# Nanobody design against a Roseiflexus Mrr domain protein

The target is a type IV restriction endonuclease Mrr domain-containing protein from Roseiflexus, possibly just one domain of it.

Target sequence: MVKRSKPPDFERMAREAGYRITGIEQLRSNRWLLTLSDGNGRTVLVLAQARSLIGSADVQDLWELVRLRNPATGILLALDGSFSPTAHHTCAELRDQRLHLCTSLPSAAISAVEQSSANGAFASSR

Starting nanobody, numbered sequentially along the chain: DVQLVESGGGLVQAGGSLRLSCAASGFTFNKYNMYWGRQAPGKGREWVSGISGYDGTTAYASSVKGRFTISRDNAKNTLYLQMNNLKPEDTALYYCVKSVLRGGRILKNLDGFAYWGQGTQVTVSS

Predicted complex (target, then binder):
Amino acid sequence: MVKRSKPPDFERMAREAGYRITGIEQLRSNRWLLTLSDGNGRTVLVLAQARSLIGSADVQDLWELVRLRNPATGILLALDGSFSPTAHHTCAELRDQRLHLCTSLPSAAISAVEQSSANGAFASSR
Amino acid sequence: DVQLVESGGGLVQAGGSLRLSCAASGFTFNKYNMYWGRQAPGKGREWVSGISGYDGTTAYASSVKGRFTISRDNAKNTLYLQMNNLKPEDTALYYCVKSVLRGGRILKNLDGFAYWGQGTQVTVSS
Repeated sequence: MVKRSKPPDFERMAREAGYRITGIEQLRSNRWLLTLSDGNGRTVLVLAQARSLIGSADVQDLWELVRLRNPATGILLALDGSFSPTAHHTCAELRDQRLHLCTSLPSAAISAVEQSSANGAFASSR
Repeated sequence: DVQLVESGGGLVQAGGSLRLSCAASGFTFNKYNMYWGRQAPGKGREWVSGISGYDGTTAYASSVKGRFTISRDNAKNTLYLQMNNLKPEDTALYYCVKSVLRGGRILKNLDGFAYWGQGTQVTVSS
């Protein structure tokens, strides 16, 4: 069990990145699911983990959530550590553009622009 | 790949008992929290009971506590619900439910966190 001196301040983290939290579920002592809304009302799921090394099984967990919930973005967030090479490999092999491995929440404004560019490549520029 | 097949439902007199079973396949059964849910006619899906894959901890909705017992047999990949002292308000389609994520806390809100089976009908006559 990983011991933390205090729980993560998810409200501050989300606010600083430009998201609104619509749900927080603690799944384990060191694992949380955050449901965020970006500036365009899109759903972002964050599977946040306070472990020193995050592996391929954690990527698979995120992928199952993303397939079930179909959010605009799914983030595996490393709060205190890093991703193993096998986590990166697994993420790449799944070929799901909704999956991201992050050590901090990406800015909602940058993510929204990136998603709009990808989605609008066939429809229109923004 | 995930398959959850419920059985053991039927028609029973008030005060009677039934034992539901759920045959699970397509995943490593002992790694996941499992649940029973139900849906009464004209109502939404209701959380009934859960059992942790981590430590075997159980939880029950207040309406069934003391009357229902959840259990699992990991060697047989089978989830059970023993229902005693059945009441007409227990009439519902009962679902076997698998957590999307490995282990962890028993969740009371399963929206978007679970795979649901087809269900087995339980009808309790007055």

All structures and effects on binding described here are computed predictions, not measurements.

## 1. Position 112

The first variant changes glycine 112 to valine in the binder's CDR3 loop. The starting design has no reliable pose, so the glycine has no assignable contacts. Predicted binding is essentially unchanged, and the starting design stays. The pose remains uncertain.

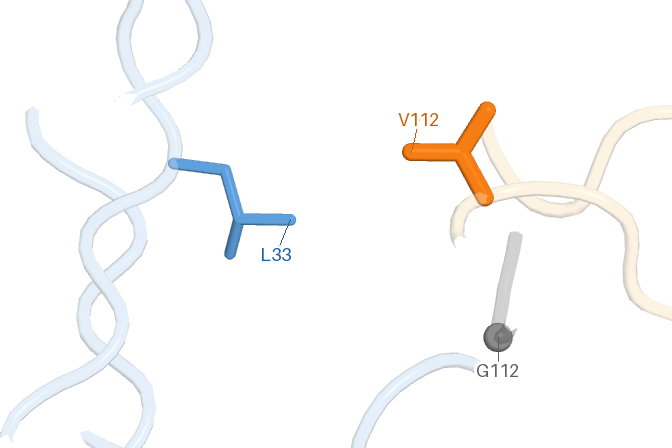
Glycine 112 to valine near target Leu33, with the old binder laid onto the new pose, the old residue gray, the new orange and the target's residues blue. Here and below, any dashes link polar atoms that lie close in one sampled model; the text goes by what most predictions agree on, which may be fewer bonds.

## 2. Position 102

Arginine 102 to glutamate reverses a charge in the same loop, again with no known contacts. The variant underperforms in silico and is dropped. A positive charge may be useful here, but neither pose is trustworthy enough to show why.

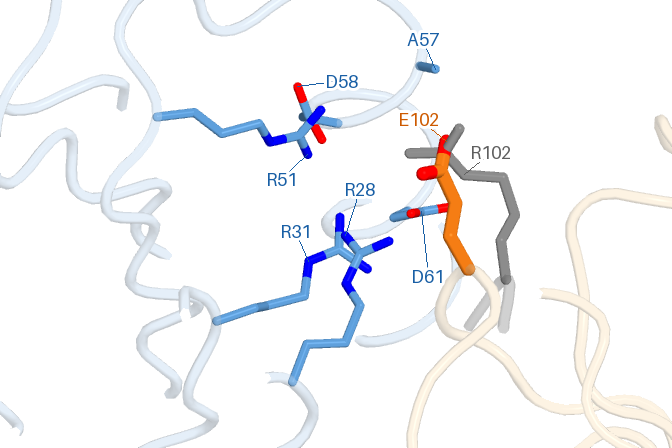
Arginine 102 to glutamate, with target Arg28, Arg31, Asp58 and Asp61.

## 3. Position 105

Arginine 105 to glycine removes another CDR3 side chain whose partners are unknown. Predicted affinity is lower, so the arginine stays. The complex is still too uncertain to supply a reason.

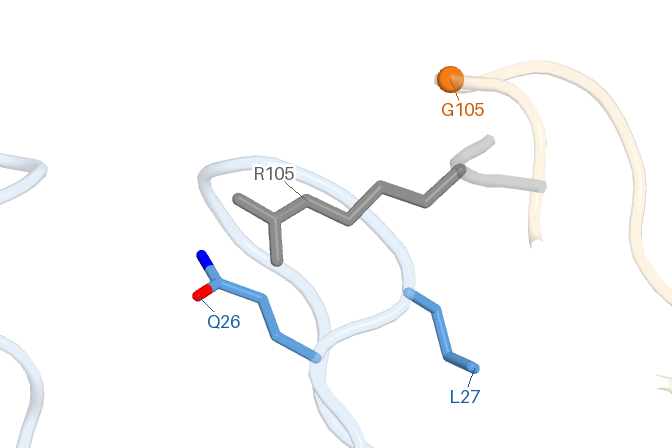
Arginine 105 to glycine, with target Gln26 and Leu27.

## 4. Positions 103 and 104

This variant combines glycine 103 to glutamine with glycine 104 to aspartate, neither glycine having a defined partner. Predicted binding is improved, making this the best design so far.

A credible pose emerges, with binder Gln103 against target Leu27 and binder Asp104 against target Arg28, both on a strand. Replacing the glycines may stiffen the loop while adding contact surface, though the two contributions cannot be separated.

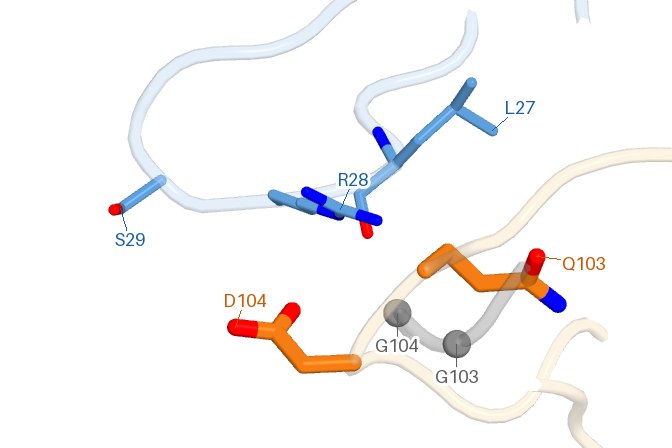
Glycine 103 to glutamine and glycine 104 to aspartate, with target Leu27, Arg28 and Ser29.

## 5. Position 115

Next comes tyrosine 115 to arginine, toward the end of CDR3, where the tyrosine hydrogen bonds to Glu64 on a target helix. The variant outperforms the best design so far in silico and replaces it.

Arg115 itself makes no persistent target contact. Elsewhere, binder Tyr32 gains a hydrogen bond to target Asp61, binder Asp104 forms a salt bridge with target Arg28, and binder Arg105 stops packing against target Leu27. The benefit may come from this resettling, or from positive charge near an acidic helix.

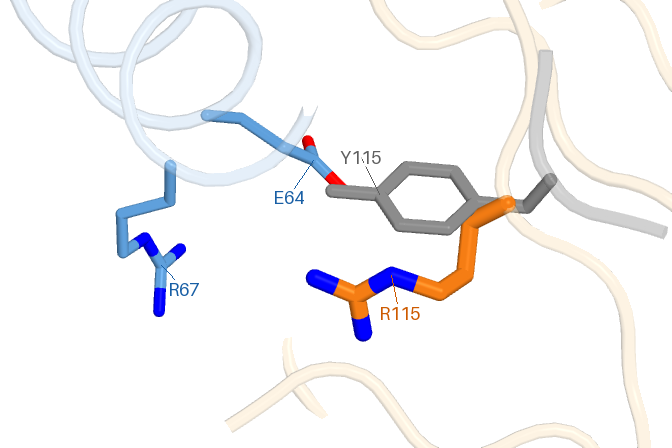
Tyrosine 115 to arginine, with target Glu64 and Arg67.

## 6. Positions 101, 103 and 115

The mutations are leucine 101 to isoleucine, glutamine 103 to leucine and arginine 115 to tyrosine. Leu101 lies against target Leu27, Asp61 and Leu65, Gln103 rests on target Leu27, and Arg115 has no regular partner.

Predicted binding is sharply reduced, and the variant is discarded. It has no reliable pose. Undoing the previous gain at 115 probably contributes, but the other mutations may too.

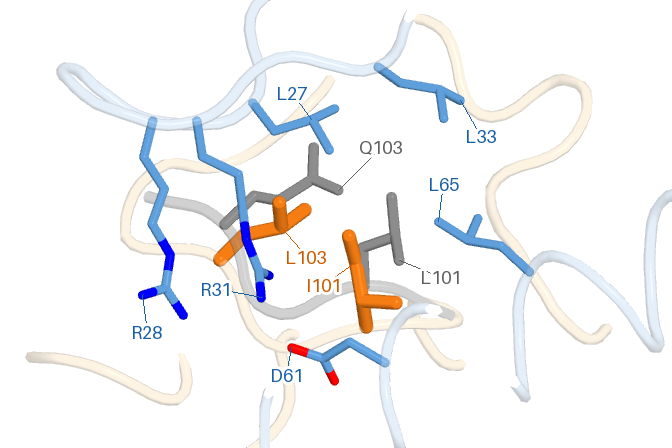
Leucine 101 to isoleucine and glutamine 103 to leucine, with target Leu27, Asp61 and Leu65.

## 7. Positions 105, 113 and 115

This variant takes arginine 105 to histidine, phenylalanine 113 to tyrosine and arginine 115 to asparagine. Arg105 forms a salt bridge with target Glu25, Phe113 leans on target Leu33, and Arg115 has no lasting contact.

Predicted affinity is much lower, and nothing is kept. The pose becomes uncertain. Losing two positive charges could weaken attraction to the target's acidic residues, though no single mutation can be blamed.

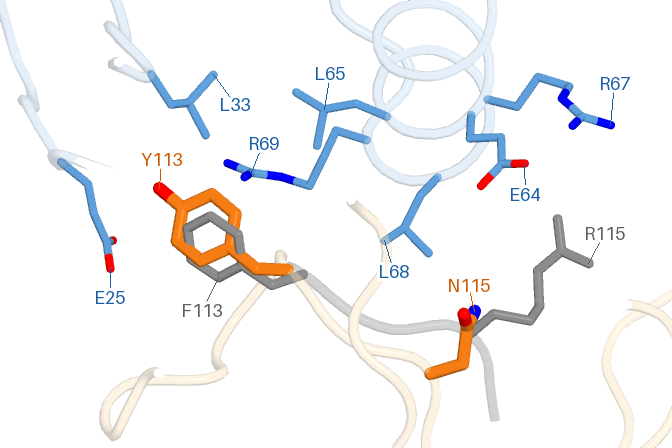
Phenylalanine 113 to tyrosine and arginine 115 to asparagine, with target Leu33, Glu64 and Leu65.

## 8. Position 100

Valine 100 to alanine shortens a CDR3 side chain that sits against Glu64 and Leu65 of the target helix. The variant underperforms in silico, so valine stays. Alanine only grazes target Asp61, Glu64 and Leu68, suggesting that in this version of the loop the valine supplies useful packing.

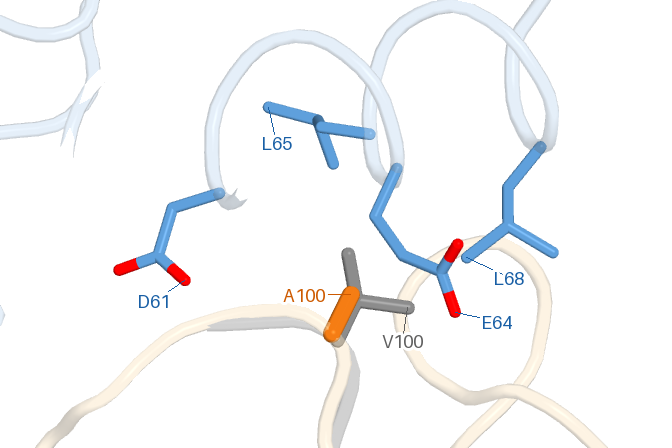
Valine 100 to alanine, with target Asp61, Glu64, Leu65 and Leu68.

## 9. Positions 101, 105 and 112

Here leucine 101 to isoleucine joins arginine 105 to leucine and glycine 112 to aspartate. Leu101 contacts target Leu27, Asp61 and Leu65, Arg105 pairs with target Glu25, and Gly112 hydrogen bonds through its backbone to target Arg69.

Predicted binding is greatly reduced, and the variant is set aside. Ile101 keeps the same partners, while Leu105 merely brushes target Gln26 and Leu27. Asp112 gains a salt bridge to target Arg69, and binder Val100 and Leu107 gain packing on target Leu68 and Glu25, respectively. These contacts do not explain so large a drop.

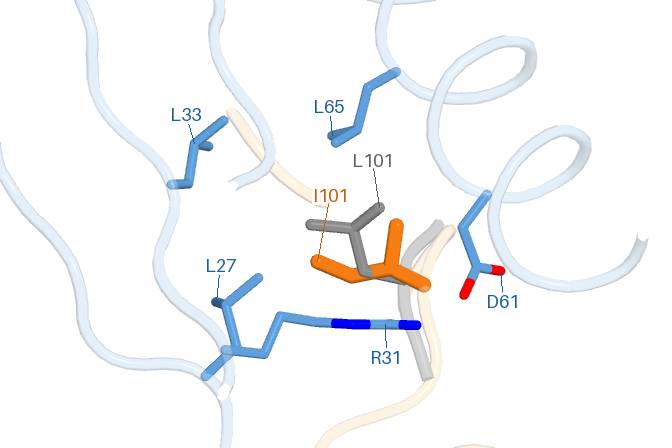
Leucine 101 to isoleucine, with target Leu27, Leu33, Asp61 and Leu65.

## 10. Positions 100 and 101

Valine 100 to alanine is paired with leucine 101 to isoleucine. The valine touches target Glu64 and Leu65, and the leucine touches target Leu27, Asp61 and Leu65. The pair underperforms badly in silico and is dropped.

Ala100 hardly reaches the helix, while Ile101 retains the leucine's partners. The loss exceeds that from alanine alone, so isoleucine seems to carry a cost in this setting, perhaps because it branches closer to the backbone.

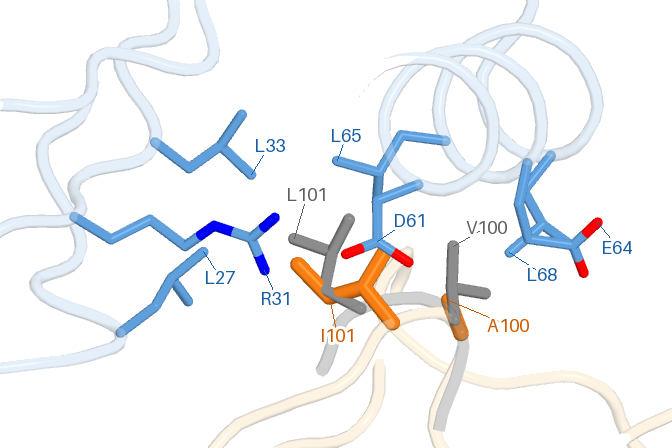
Valine 100 to alanine and leucine 101 to isoleucine, with target Leu27, Asp61, Glu64 and Leu65.

## 11. Positions 105 and 107

Arginine 105 to threonine and leucine 107 to threonine alter two neighbours of target Glu25, which the arginine pairs with and the leucine only skims. Predicted affinity is about the same, and the best design so far stands.

Thr105 lightly touches target Leu27, and Thr107 still skims Glu25. Binder Phe113 gains packing against target Leu65 and Arg69. The salt bridge thus appears dispensable, or else the new packing offsets its loss.

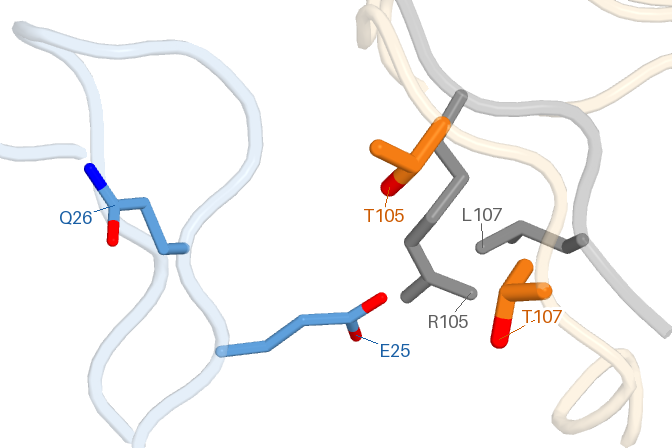
Arginine 105 to threonine and leucine 107 to threonine, with target Glu25 and Gln26.

## 12. Position 115

Arginine 115 to asparagine now appears alone, replacing a residue with no stable target contact. Predicted binding is severely reduced, so arginine stays.

The pose is no longer reliable, and this mutation alone could account for variant 7. Since arginine does better than both tyrosine and asparagine, its charge probably matters, perhaps through longer-range attraction to target Glu64.

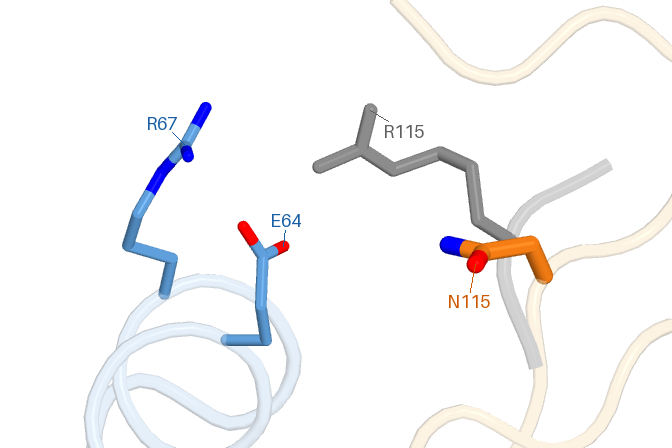
Arginine 115 to asparagine, with target Glu64 and Arg67.

## 13. Positions 102, 114 and 115

This variant combines arginine 102 to lysine, alanine 114 to aspartate and arginine 115 to glutamine. Arg102 forms salt bridges with target Asp58 and Asp61, rests against Ala57 and Asp61, and has backbone hydrogen bonding with Arg31 and Asp61, despite Arg31's like charge. Ala114 grazes target Leu68, and Arg115 has no fixed partner.

Predicted affinity is far lower, and the variant is rejected. No dependable pose remains. Lysine cannot reproduce arginine's broad hydrogen bonding, and the other mutations make the loop more negative, so any of them could contribute.

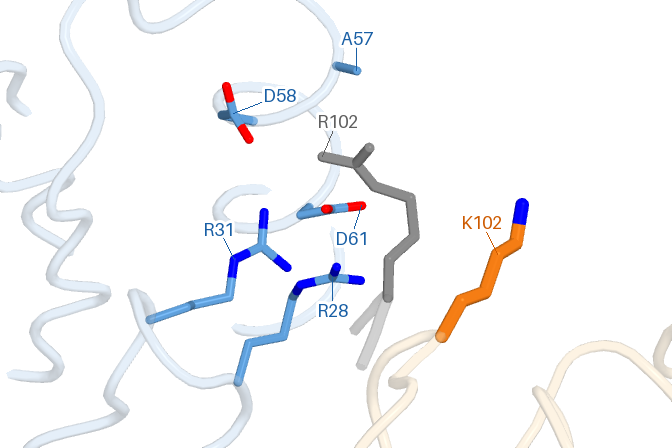
Arginine 102 to lysine, with target Arg31, Ala57, Asp58 and Asp61.

## 14. Positions 101, 105 and 113

The mutations are leucine 101 to isoleucine, arginine 105 to tyrosine and phenylalanine 113 to isoleucine. The outgoing Leu101 contacts target Leu27, Asp61 and Leu65, Arg105 pairs with target Glu25, and Phe113 lies on target Leu33. The combination outperforms the best design so far in silico, and all three mutations are carried forward.

Tyr105 lies along target Gln26, Leu27 and Arg28, with a backbone-to-backbone hydrogen bond to Leu27 and another hydrogen bond to the backbone of Ser29. Ile101 keeps its partners, and Ile113 settles against target Leu65. Binder Val100 gains packing on target Leu68, while binder Tyr32 loses its bond to target Asp61. The tyrosine's fit along the strand is a plausible source of the gain, but it is not tested alone.

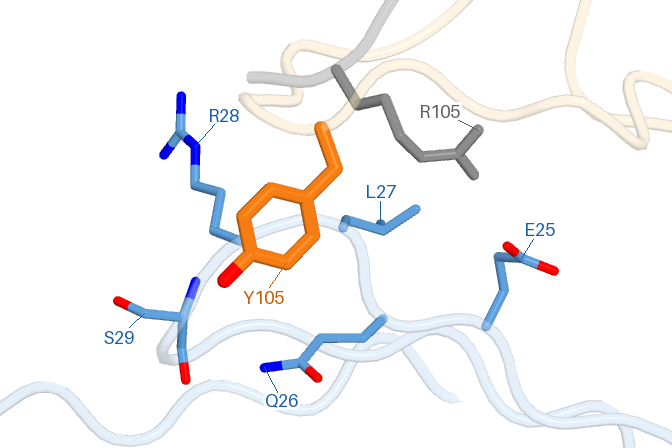
Arginine 105 to tyrosine, with target Glu25, Gln26, Leu27, Arg28 and Ser29.

## 15. Positions 101, 105 and 106

Isoleucine 101 to methionine comes with tyrosine 105 to methionine and isoleucine 106 to proline. Ile101 touches target Leu27, Asp61 and Leu65, Tyr105 runs along target Gln26 to Ser29, and Ile106 just reaches target Met1.

Predicted binding is heavily reduced, and the mutations are abandoned. The pose turns uncertain. Flexible methionines may fit less snugly, and proline could distort the backbone beside the strand contact.

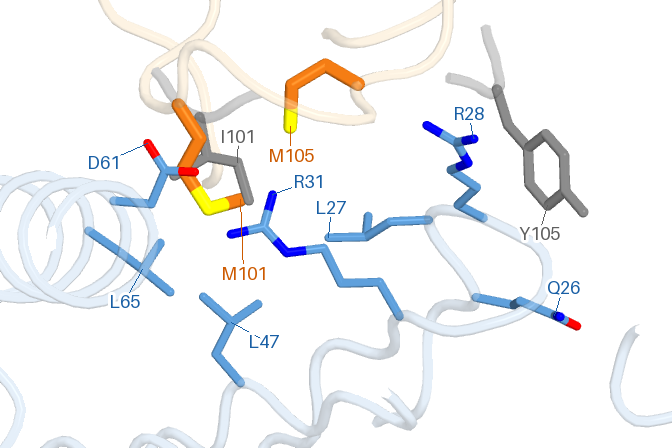
Isoleucine 101 to methionine and tyrosine 105 to methionine, with target Gln26, Leu27, Arg28, Asp61 and Leu65.

## 16. Position 100

Valine 100 to alanine is tried in the current loop, where the valine rests on target Leu65 and Leu68. Predicted affinity is higher, and this becomes the best design so far.

Ala100 makes only glancing contact with the helix, but binder Ile101 gains packing against target Leu47 and Glu64. The smaller neighbour may let it sit deeper. The same Ala100 and Ile101 pair fares badly in variant 10, so the benefit apparently depends on Tyr105, Ile113 or both.

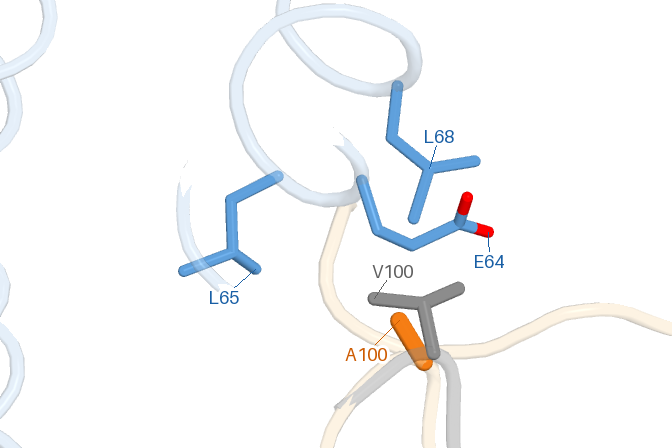
Valine 100 to alanine, with target Glu64, Leu65 and Leu68.

## 17. Positions 105, 113 and 115

This variant takes tyrosine 105 to arginine, isoleucine 113 to phenylalanine and arginine 115 to tyrosine, all starting residues. Tyr105 lines the target strand, Ile113 lightly touches target Leu27, Leu33, Leu65 and Leu68, and Arg115 now forms a salt bridge with target Glu64. The variant underperforms by a wide margin in silico and is not kept.

Arg105 packs only against target Gln26. Phe113 contacts target Glu25, Leu27, Leu33 and Leu65, while Tyr115 hydrogen bonds to target Glu64 and rests on Leu68. Binder Ile101 loses its packing against target Leu27, Leu47 and Glu64. The added aromatic contacts apparently cannot make up for that loss, the missing strand bonds and the broken salt bridge.

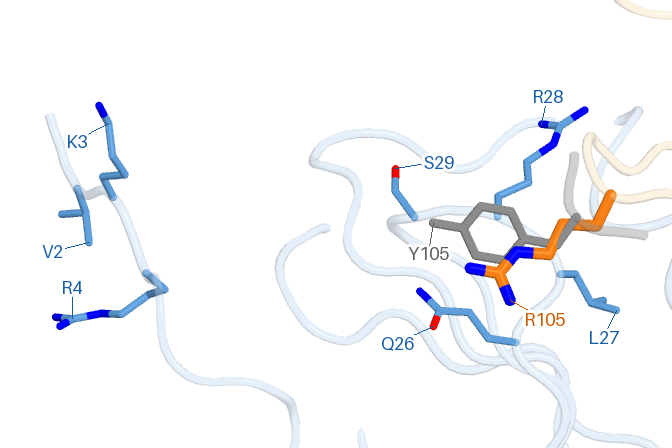
Tyrosine 105 to arginine, with target Gln26, Leu27, Arg28 and Ser29.

## What the predictions favor

The best design overall is variant 16: DVQLVESGGGLVQAGGSLRLSCAASGFTFNKYNMYWGRQAPGKGREWVSGISGYDGTTAYASSVKGRFTISRDNAKNTLYLQMNNLKPEDTALYYCVKSAIRQDYILKNLDGIARWGQGTQVTVSS

It differs from the start at Ala100, Ile101, Gln103, Asp104, Tyr105, Ile113 and Arg115. Its predicted binding is greatly improved, although the interface is modelled with only moderate confidence.

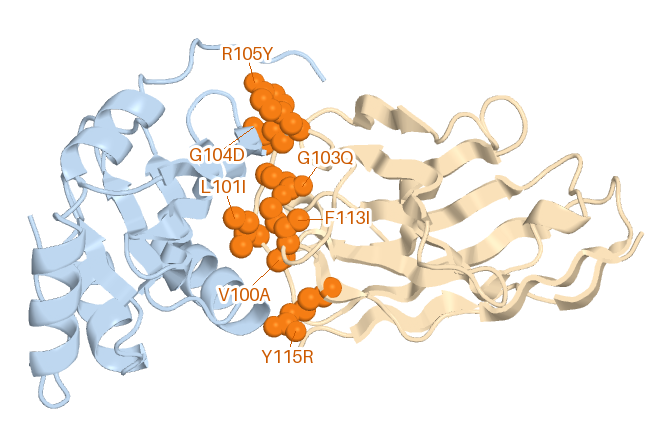
The final complex, with the target pale blue, the binder pale orange and the side chains that differ from the start as orange spheres.

The predictions favor a CDR3 that spans the target's strand at Gln26 to Arg28 and its acidic helical face. Between them, binder position 101 wants a branched hydrophobic side chain against target Leu27, Leu47 and Leu65. Isoleucine works there in the company of Tyr105 and Ile113, and alanine at 100 helps only in that setting.

Along the strand, the favored binder residues are Gln103 against target Leu27, an acidic Asp104 paired with target Arg28, and an aromatic Tyr105 that adds packing and hydrogen bonds to the target backbone. The acidic face favors arginines, with binder Arg102 meeting target Asp58 and Asp61, and binder Arg115 meeting target Glu64.

The predictions argue against reversing the charge at 102, neutralizing 115 or shrinking 100 without regard to the surrounding loop. They also caution against judging a binder residue by its direct contacts alone, since Arg115 matters before it shows any steady partner.